# Minibinder against a *Nostoc* helix-turn-helix regulator

The surface covered by this binder is built mainly from two strands of the target, residues 3–10 and 59–66. Beside them lie helical patches around residues 115–117 and 125–133, and loops at residues 1–2 and 53–58. The target is a helix-turn-helix transcriptional regulator from *Nostoc*, a protein of a class that typically binds DNA, and the chain used may be only one domain of it. The binder is a 70-residue minibinder. Structures and binding outcomes alike were computed by a structure prediction model, and nothing was measured in the lab.

Target sequence: MPQSIKWITHPHQNSLEFGFILAGSGQDYAGQPTKSGEDYIFGGVYPQSNHNLNGAGNLRWVSLIIKPETLRTLIESYGEQLPPDLEKAIAGVPEYFNLRPSLITPAKQVALQQILHCPYQGLTRKMYLESKVLELVSFKLADRVAAPTEKLLRLQQIDRIHHARDILIRNIGNPPSLIDLARQVGINEYTLKRGFRQIFGTTVFGYLHDYRMEQARP

Starting design: MEIEVYEYFDENGVPVLKLNDDANDLVIKVTDLNGIYIIILYFYDEDSDYSLSEELRKEFDDALAEVKEE

Backbone model:
């Protein structure tokens, strides 16, 4: 029999939720849709909310609830820092957020199924589930750590685009190919082309042409 | 009949989930792992539980096969 759940949340803060939707659908704490096969990071200042979870004949969720300071202590024990978007949740003043979802990959699915079907009891169960939590946390961090913030990425690419310009000018008589130039500065051709248009207002070799013409002016 | 779940955090920051009515079909498990909480939510049904068990086994086998192919 299909069933729905009205989820009634009292206002609260100081928690992160890593939500894994294995089956069913619903809404997050602000009414945005959620669906199976995806996982989420919720956090910040949670409003009082009343939203529905709809199993449509099947509902299965696994959530990890962790205080931001607990996550920070864990990550700092490895000598590392939180990803920038997670750092907002620990800064203490963000509104409710639901970060861009990720897919439940096969590796995540294995860990989740092992949690659901844990065969152990007592101490062994506790240690086993702690290992699975750490594994899932590492997957969620990998979802975020692989992509710098838009601002940091923008600063890094600006530097690399200027470096590409310097290489181009230093080799004005025998310029590298576009592929070689991109490789030398550590970006792909698409990023190099786009960056040149954004920063210098022209194509890479259009810039070189204009520069040669300016050098010939009296 | 609509199931209502009330979620709040107590004075120690522990998540608390309460059902408005006794819903024999809904299972909520909360496990405390040194201040990290696992919440598991699913609908229990004797027929669905057997079916879900087999589906879970298949999902596990399929996921494991994909990881090994890396």
């Amino acid at each position: 029999m299909p069933q729905s759940i009205k989820w009634i949340t009292h206002p609260h803060q100081n928690s992160l939720e890593f939500g894994f939707i294995l089956a069913g659908s619903g809404q997050d704490y602000a009414g945005q849709p959620t669906k199976s096969g995806e996982d989420y990071i919720f956090g910040g200042v949670y409003p009082q909310s009343n939203h529905n979870l709809n199993g449509a004949g099947n509902l299965r969720w696994v959530s990890l609830i962790i205080k931001p300071e607990t996550l920070r202590t864990l990550i700092e024990s490895y000598g590392e820092q939180l990803p920038p978007d997670l750092e907002k949740a620990i800064a203490g003043v963000p509104e409710y957020f639901n970060l861009r979802p990720s897919l439940i990959t096969p590796a995540k699915q294995v860990a989740l199924q092992q949690i659901l079907h844990c065969p152990y009891q007592g101490l062994t169960r506790k240690m086993y589930l702690e290992s699975k939590v750490l594994e899932l946390v590492s997957f969620k961090l990998a979802d975020r750590v692989a992509a710098p913030t838009e601002k940091l990425l923008r600063l890094q690419q600006i530097d690399r685009i200027h470096h590409a310009r310097d290489i181009l000018i230093r080799n004005i008589g025998n310029p590298p190919s576009l592929i070689d130039l991109a490789r030398q500065v550590g970006i792909n051709e698409y990023t190099l082309k786009r960056g040149f248009r954004q920063i210098f207002g022209t194509t890479v070799f259009g810039y070189l042409h204009d520069y040669r013409m300016e050098q010939a002016r009296p | 009949m609509e199931i209502e779940v009330y979620e709040y955090f107590d004075e120690n920051g522990v998540p608390v989930l309460k059902l408005n009515d006794d819903a024999n079909d809904l299972v909520i498990k909360v496990t405390d792992l040194n201040g990290i909480y696992i919440i598991i939510l699913y609908f229990y049904d004797e027929d669905s539980d057997y079916s879900l068990s087999e589906e879970l086994r298949k999902e596990f086998d399929d996921a494991l096969a994909e990881v090994k192919e890396e």

In the starting model, the binder's first strand paired with the target's Lys6, Ile8 and His10 through backbone hydrogen bonds. Its fourth strand did the same with the target's Leu59, Trp61, Ser63 and Ile65. The binder's Leu33 lay against the target's Lys126, Leu129 and Glu130, and its first helix touched the target around Pro106–His117. This was the first parent. Each design below was compared with the parent current at the time.

## Leu33, the paired strands and the first helix

The first design combined Leu33Tyr on strand 3 with Glu59Thr and Phe60Leu on helix 1. It was predicted to bind far more weakly, so the parent stayed. Tyr33 kept all of Leu33's contacts and added the target's Val133. On the helix, however, Thr59 lost hydrogen bonds to the target's Gln109 and Gln113, and Leu60 lost packing on Val110 and Gln114. The smaller helix side chains may have cost anchoring, but the three substitutions cannot be separated.

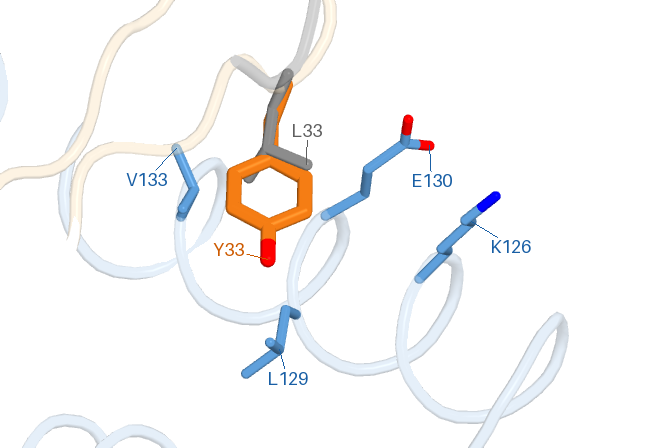
Close-up of Leu33Tyr, with the old side chain gray, the new one orange and the target's Lys126, Leu129, Glu130 and Val133 blue. Only one of the repeated predictions is pictured each time, with dashes for its possible hydrogen bonds; the text follows the consensus of the predictions, so the two can differ.

The next design carried Tyr6Glu on strand 1, Leu17His on strand 2, Ile39Arg on strand 4 and Tyr50Val in a loop. It outperformed the parent in silico and replaced it. Glu6 exchanged packing on the target's Ile8 for packing and a hydrogen bond at His10, while His17 still packed on Trp7. Arg39 kept its backbone pairing with the target's Ser63 and gained a salt bridge with Glu17. That pairing of opposite charges probably helped, though the credit is shared. Residue 50 had no steady contact before or after.

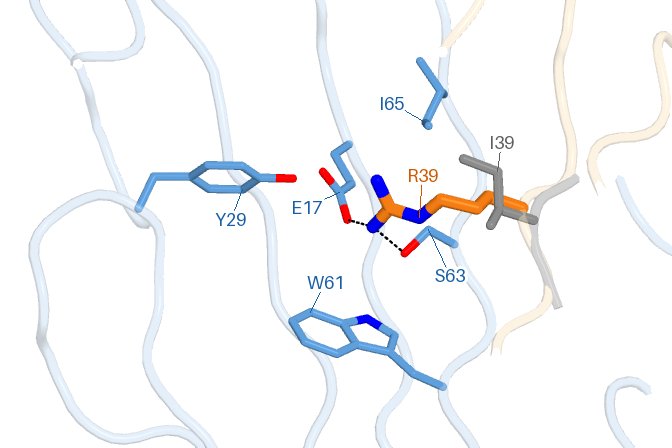
Close-up of Ile39Arg near the target's Glu17, Tyr29, Trp61, Ser63 and Ile65.

Asn12Leu, Leu33Val, Ile36Leu and Tyr42Arg came together next. The predicted binding was about level with the parent, which was retained. Val33 let go of the target's Lys126 but held Leu129 and Glu130, and Leu36 added Leu64 to its packing on Ile66 and Val133. Arg42 gave up packing on the target's Arg60 for a hydrogen bond to the backbone of Leu116. Residue 12 made only slight contact with Lys67 either way. Exchanging one nonpolar side chain for another at 33 and 36 likely kept the character of that patch.

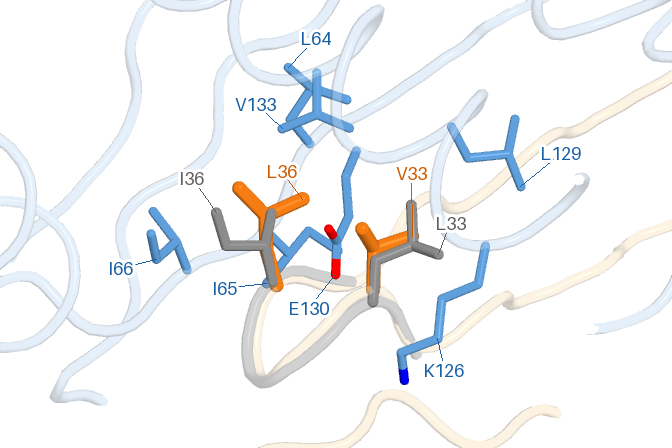
Close-up of Leu33Val and Ile36Leu with the target's Leu64, Ile65, Ile66, Lys126, Leu129, Glu130 and Val133.

The following design held His17Asp, Leu33Phe and Val50Leu. It was predicted to destabilize the complex severely, and the parent was kept. The model could not place this binder with confidence, so there are no new contacts to read. In the parent, His17 had packed on the target's Trp7 and Leu33 on Lys126, Leu129 and Glu130. A negative charge beside Trp7 may have been unwelcome, but that remains a guess.

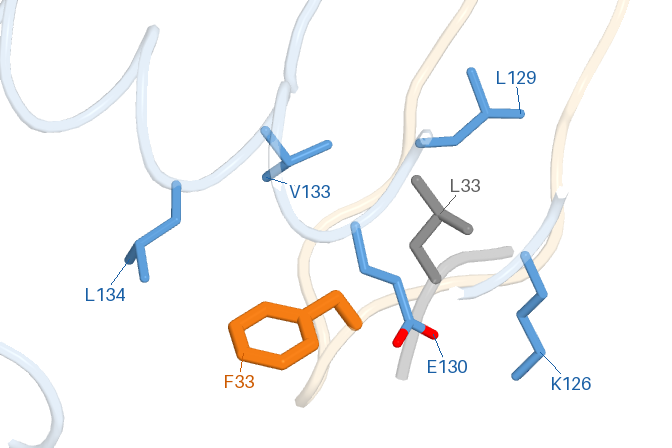
Close-up of Leu33Phe with the target's Lys126, Leu129, Glu130, Val133 and Leu134.

Glu6Lys, Leu33Gln and Glu59Ala were then combined. This design underperformed the parent by a wide margin in silico and was not carried forward. Lys6 lost both the packing and the hydrogen bond at the target's His10, keeping only a slight touch on Ile8. Gln33 held on to Glu130 alone, while residue 59 grazed Leu116 as before. A polar side chain at 33 was probably a poor match for the target's Leu129, although Lys6 could equally have contributed.

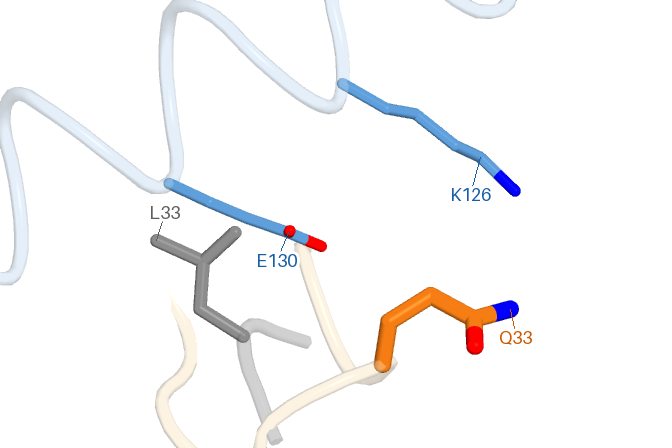
Close-up of Leu33Gln, with the old binder laid onto the new pose and the target's Lys126 and Glu130 shown.

Another design paired Asn12His with Ile40Leu on strand 4 and Leu56Ile on helix 1. Its predicted binding was essentially unchanged, and the parent stayed. Leu40 packed on the target's Val62 and Leu116 just as Ile40 had, which fits a swap between side chains of similar size and polarity. Ile56 lost faint contacts with Arg60 and His117, and His12 still only brushed Lys67.

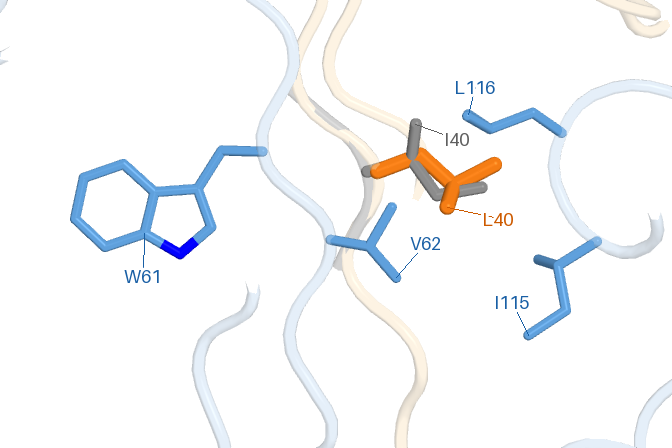
Close-up of Ile40Leu with the target's Trp61, Val62, Ile115 and Leu116.

## The first strand and the middle of the sheet

Val5Pro on strand 1, Leu26Phe on strand 3 and Val50Ile in the loop made up the next design. It matched the parent in silico without displacing it. Pro5 lost the backbone hydrogen bond to the target's Lys6, kept the one to Ile8, and packed on Ile5 as well as Trp7. Phe26 extended its packing from Ile5 to Trp7, and Ile50 newly reached Ala56 and Asn58. The added nonpolar contact may have offset the lost pairing, along with the loss of Glu7's contacts with Thr9.

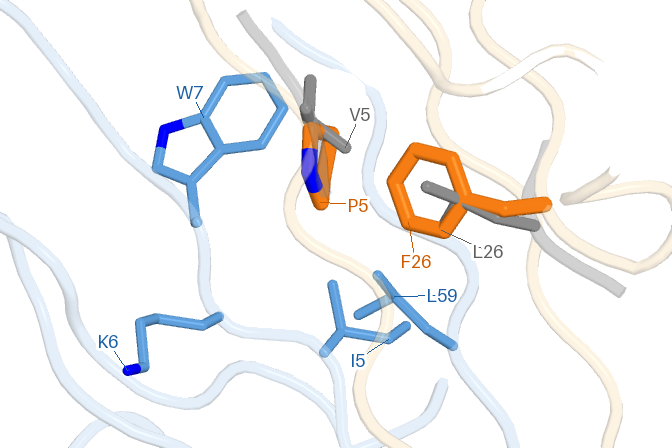
Close-up of Val5Pro and Leu26Phe, with the old binder laid onto the new pose and the target's Ile5, Lys6, Trp7 and Leu59 shown.

Glu7Asn, Asn12Asp and Tyr37Glu followed as a set. They were predicted to diminish binding greatly, leaving the parent in place. Again no reliable placement emerged, so the contacts cannot explain the result. What was at stake in the parent is clearer: Glu7 hydrogen-bonded to the target's Trp7 and Thr9 and paired through its backbone with Ile8 and His10, while Tyr37 paired with Ile65.

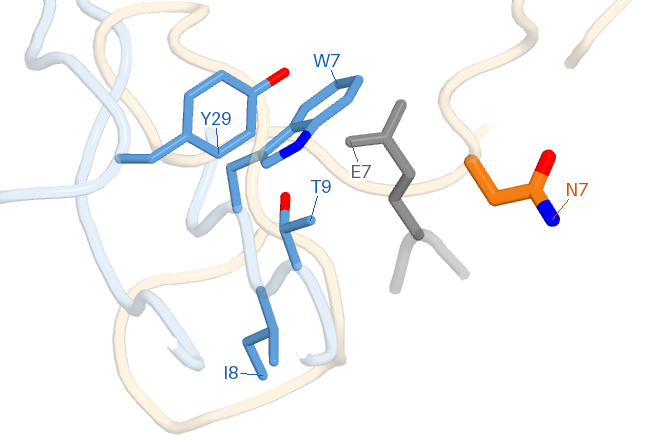
Close-up of Glu7Asn, with the variant laid onto the earlier design's pose and the target's Trp7, Ile8, Thr9 and Tyr29 shown.

Position 7 changed again in a design with Glu7Phe, Asn12Trp, Ile40Val and Phe43Tyr. Predicted binding was about the same, and the parent was retained. Phe7 lost the side-chain hydrogen bonds to the target's Trp7 and Thr9, but it packed on Trp7 and His12 and kept the backbone pairing. Aromatic packing probably made up for the lost polar contacts. Val40 held Val62 and Leu116, and Tyr43 traded the target's Gln3 for Asn58 while keeping Ile5 and Leu59. Trp12 had no steady contact.

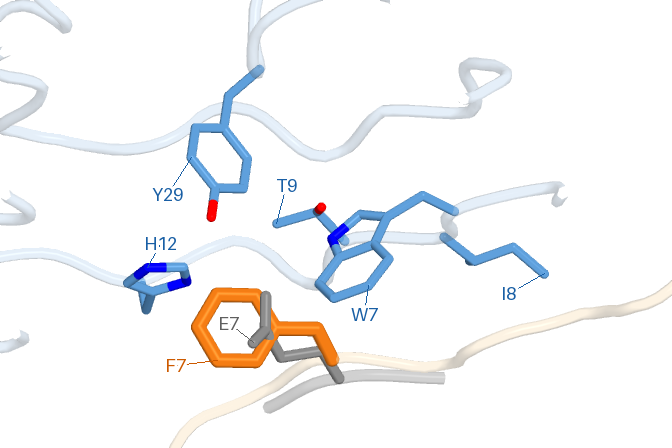
Close-up of Glu7Phe with the target's Trp7, Ile8, Thr9, His12 and Tyr29.

Glu2Asp, Leu26Met and Leu33Tyr were tried together. The design was predicted to bind more weakly than the parent, which stayed. Asp2 lost the packing on the target's Lys6, perhaps because its side chain is shorter. Met26 still packed on Ile5. Tyr33 exchanged Lys126 for Val133 while keeping Leu129 and Glu130, so its contacts alone do not account for the drop.

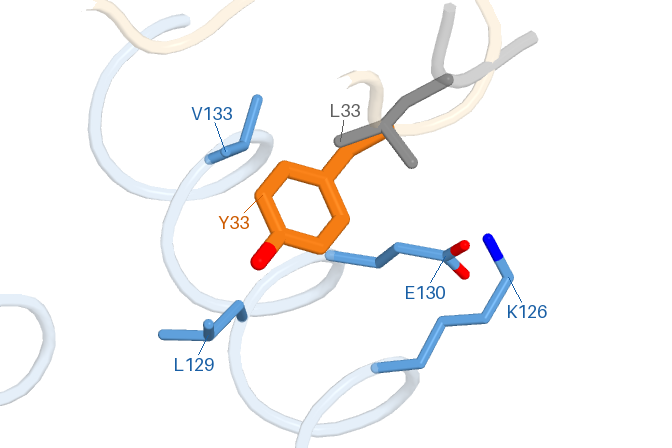
Close-up of Leu33Tyr with the target's Lys126, Leu129, Glu130 and Val133.

Leu33Tyr returned alongside Ile36Arg and Tyr37His. Binding was predicted to fall sharply, and the parent was unchanged. The binder now sat differently on the target: Tyr33 lay among Ile5, Leu53, Asn58 and Leu59, while Arg36 and His37 made only faint contacts. Ile36 had packed on the target's Ile66 and Val133, a nonpolar setting that probably suits a charged arginine badly.

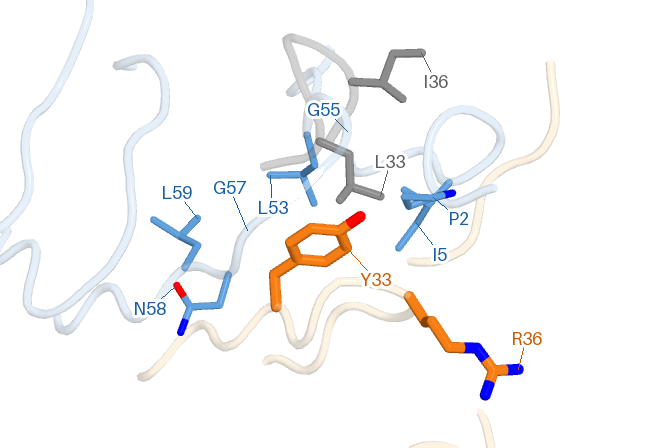
Close-up of Leu33Tyr and Ile36Arg, with the old binder laid onto the new pose and the target's Pro2, Ile5, Leu53, Gly55, Gly57, Asn58 and Leu59 shown.

Two neighbors on strand 1 changed in a design with Glu6Asp, Glu7Ile and, in the loop before strand 3, Asp25Asn. It was predicted to bind more tightly and became the new parent. Asp6 kept its hydrogen bond and packing at the target's His10 and also packed on Ile8. Ile7 lost the contacts with Thr9 but retained the packing on Trp7 and the backbone pairing. Asn25 formed a hydrogen bond to the backbone of Gln3 and packed on Ile5. A nonpolar side chain against Trp7 is a plausible contributor, but no single substitution was isolated.

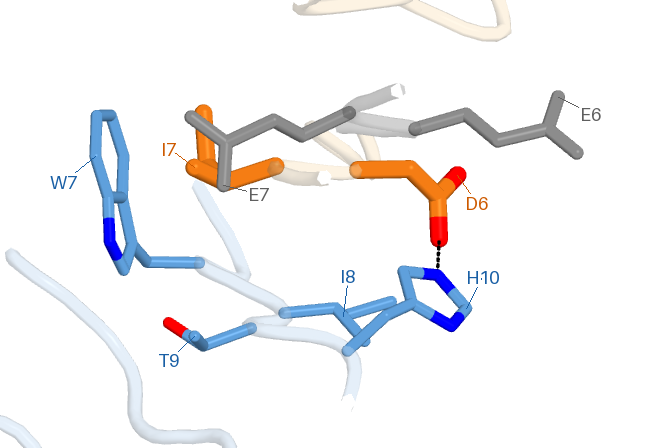
Close-up of Glu7Ile and Glu6Asp, with the old binder laid onto the new pose and the target's Trp7, Ile8, Thr9 and His10 shown.

## The fourth strand and the loop beyond it

The next design brought Glu2Asp, Leu41Ile, Asp45Ser and Asp49Ser. It underperformed in silico, and the parent stayed. Asp45's side chain had hydrogen-bonded to the backbone of the target's Gly55, Ala56 and Gly57; Ser45 made only faint contacts. Losing that network is a likely part of the cause. Asp2 gained hydrogen bonds to Ser4 and still packed on Lys6, Ile41 lost only Leu59, and residue 49 touched nothing steadily in either version.

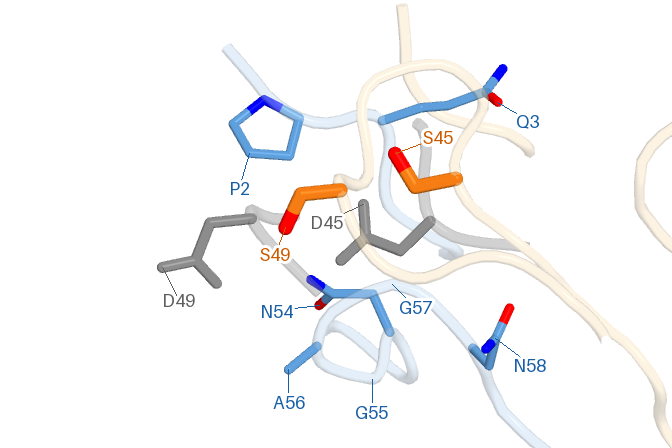
Close-up of Asp45Ser and Asp49Ser with the target's Pro2, Gln3, Asn54, Gly55, Ala56, Gly57 and Asn58.

Asp6Glu, Tyr42Phe, Phe43Leu and Asp49Tyr came next. Together they were predicted to destabilize the complex, so the parent was kept. Leu43 preserved the backbone pairing with the target's Leu59 but lost Phe43's packing on Ile5, Leu53, Asn54 and Leu59, plausibly because it is smaller. Glu6 also lost its contacts with His10. Phe42 held Arg60 and added Leu116, while Tyr49 found no steady partner.

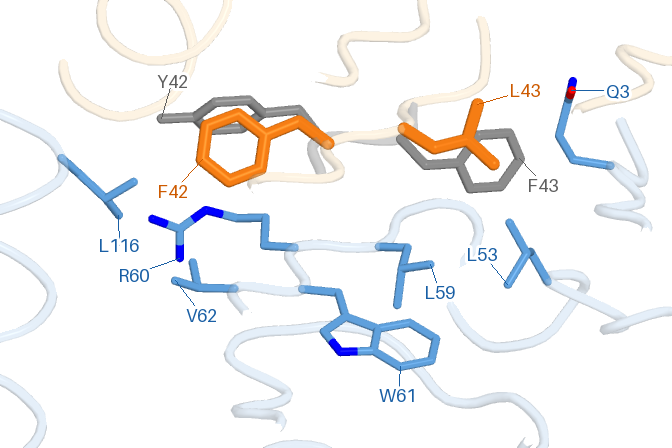
Close-up of Phe43Leu and Tyr42Phe with the target's Gln3, Leu53, Leu59, Arg60, Trp61, Val62 and Leu116.

Glu2Gln, Leu33Phe, Ile40Val and Glu46Asp formed another design. Its predicted binding was weaker, and the parent remained. Asp46 lost the hydrogen bond to the backbone of the target's Gln3 and the packing on Pro2, perhaps through its shorter reach. Phe33 exchanged Glu130 for Val133, and Gln2 still packed on Lys6, though without a negative charge. Val40 kept Leu116 and added Val62.

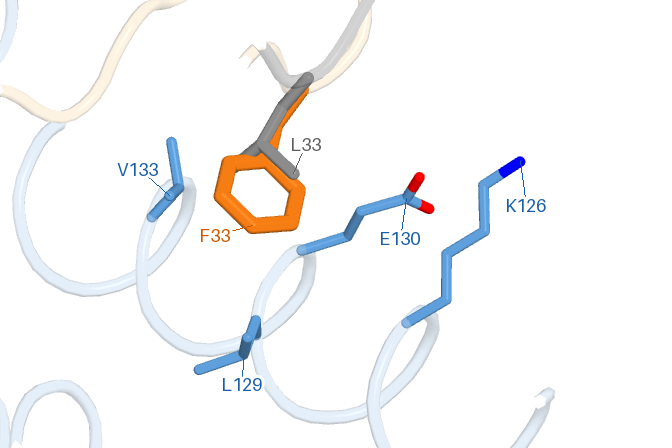
Close-up of Leu33Phe with the target's Lys126, Leu129, Glu130 and Val133.

A design with Met1Phe, Glu2Asp, Phe43Trp and Leu52Met was also predicted to diminish binding, and it did not replace the parent. Phe1 lost the backbone hydrogen bonds to the target's Pro2 and Ser4. Asp2 moved from Lys6 to Ser4. Trp43 kept Leu59 and gained Gln3 but lost Ile5, Leu53 and Asn54, so its greater bulk may have fitted this pocket less well. Met52 barely reached Asn58.

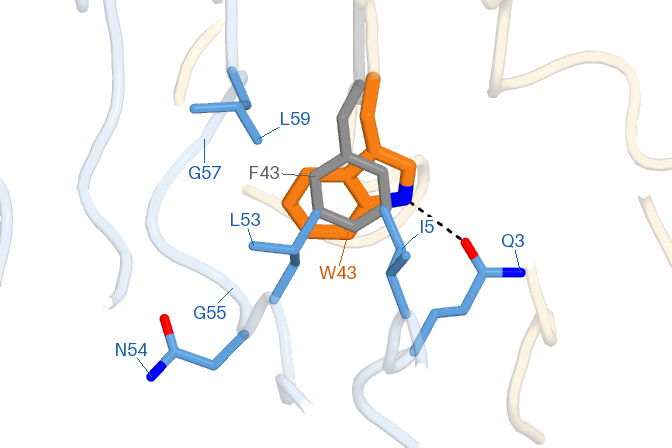
Close-up of Phe43Trp with the target's Gln3, Ile5, Leu53, Asn54, Gly55, Gly57 and Leu59.

Asp6Glu, Ile7Gln and Tyr42Phe were combined next. The outcome was weaker predicted binding, with the parent unchanged. Most direct contacts survived: Glu6 kept the target's His10 but lost Ile8, Gln7 kept Trp7 and the backbone pairing, and Phe42 added Leu116 to Arg60. The contacts therefore explain little, although a polar glutamine may suit Trp7 less well than isoleucine.

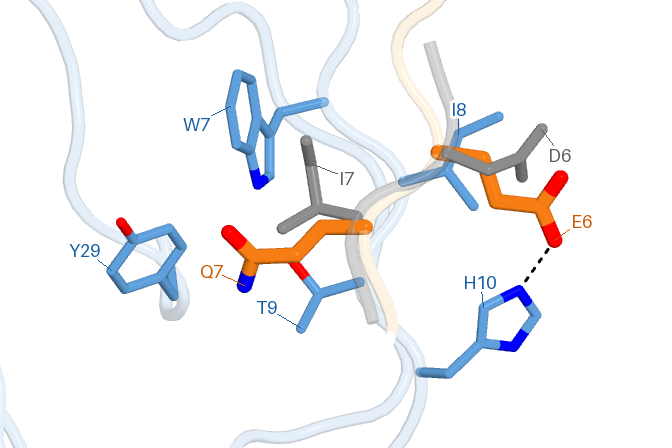
Close-up of Ile7Gln and Asp6Glu with the target's Trp7, Ile8, Thr9, His10 and Tyr29.

The last design carried Ala23Pro, Leu41Ile, Ser51Asp and Leu56Ala. It was predicted to bind about as well as the parent, which was kept. Ile41 lost the target's Leu59 but retained Trp7, Trp61 and the backbone pairing, as expected of a similar nonpolar side chain. Ala56 barely touched Arg60, Asp51 lost a faint contact with Asn58, and Pro23 brushed Gln3 and Ile5 as alanine had.

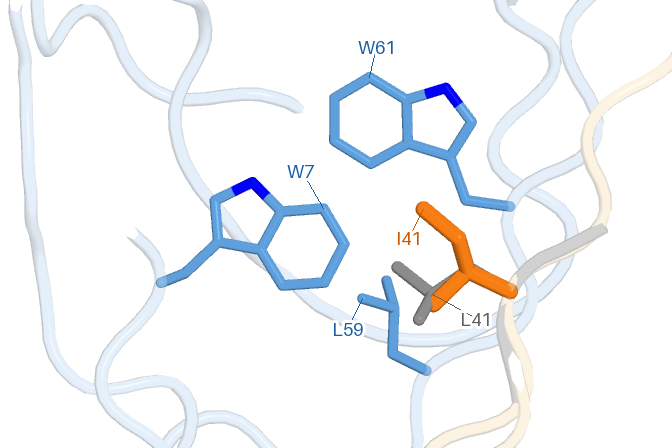
Close-up of Leu41Ile with the target's Trp7, Leu59 and Trp61.

## The assembled interface

The best design overall was the parent established by Glu6Asp, Glu7Ile and Asp25Asn, which also carried Leu17His, Ile39Arg and Tyr50Val from the earlier gain. It was predicted to bind far better than the starting design, with a confidently modelled interface.

Final design: MEIEVDIYFDENGVPVHKLNDDANNLVIKVTDLNGIYIRILYFYDEDSDVSLSEELRKEFDDALAEVKEE

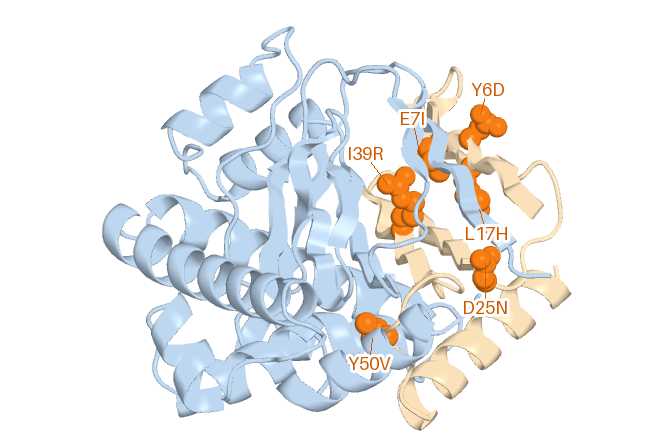
The whole final complex, with the target pale blue, the binder pale orange and the side chains that differ from the start as orange spheres.

## What this target wants from a binder

The predictions favored a binder whose first and fourth strands both paired with the target's strands. On the first strand, they favored an acidic residue at 6, near the target's His10, and a nonpolar one at 7, against Trp7. Lysine at 6 and asparagine or glutamine at 7 appeared only in weaker designs. Glutamate at 2, beside Lys6, was also worth keeping: every design with aspartate or glutamine there fared worse, though always with other changes present.

On the fourth strand, arginine at 39 could pair with the target's Glu17. Positions 40 and 41 accepted similar nonpolar side chains in some designs. Phenylalanine at 43 filled its site well; tyrosine was tolerated in one design, whereas leucine and tryptophan came with losses. Position 36 favored isoleucine or leucine, and arginine there coincided with a shifted pose.

At 33, leucine or valine looked safest against the target's Leu129. Tyrosine, phenylalanine and glutamine all accompanied weaker predictions, though never alone. In the loops, the predictions favored side chains that hydrogen-bond to the target's backbone: asparagine at 25, aspartate at 45 and glutamate at 46. Because substitutions arrived in groups, these are preferences to test one at a time.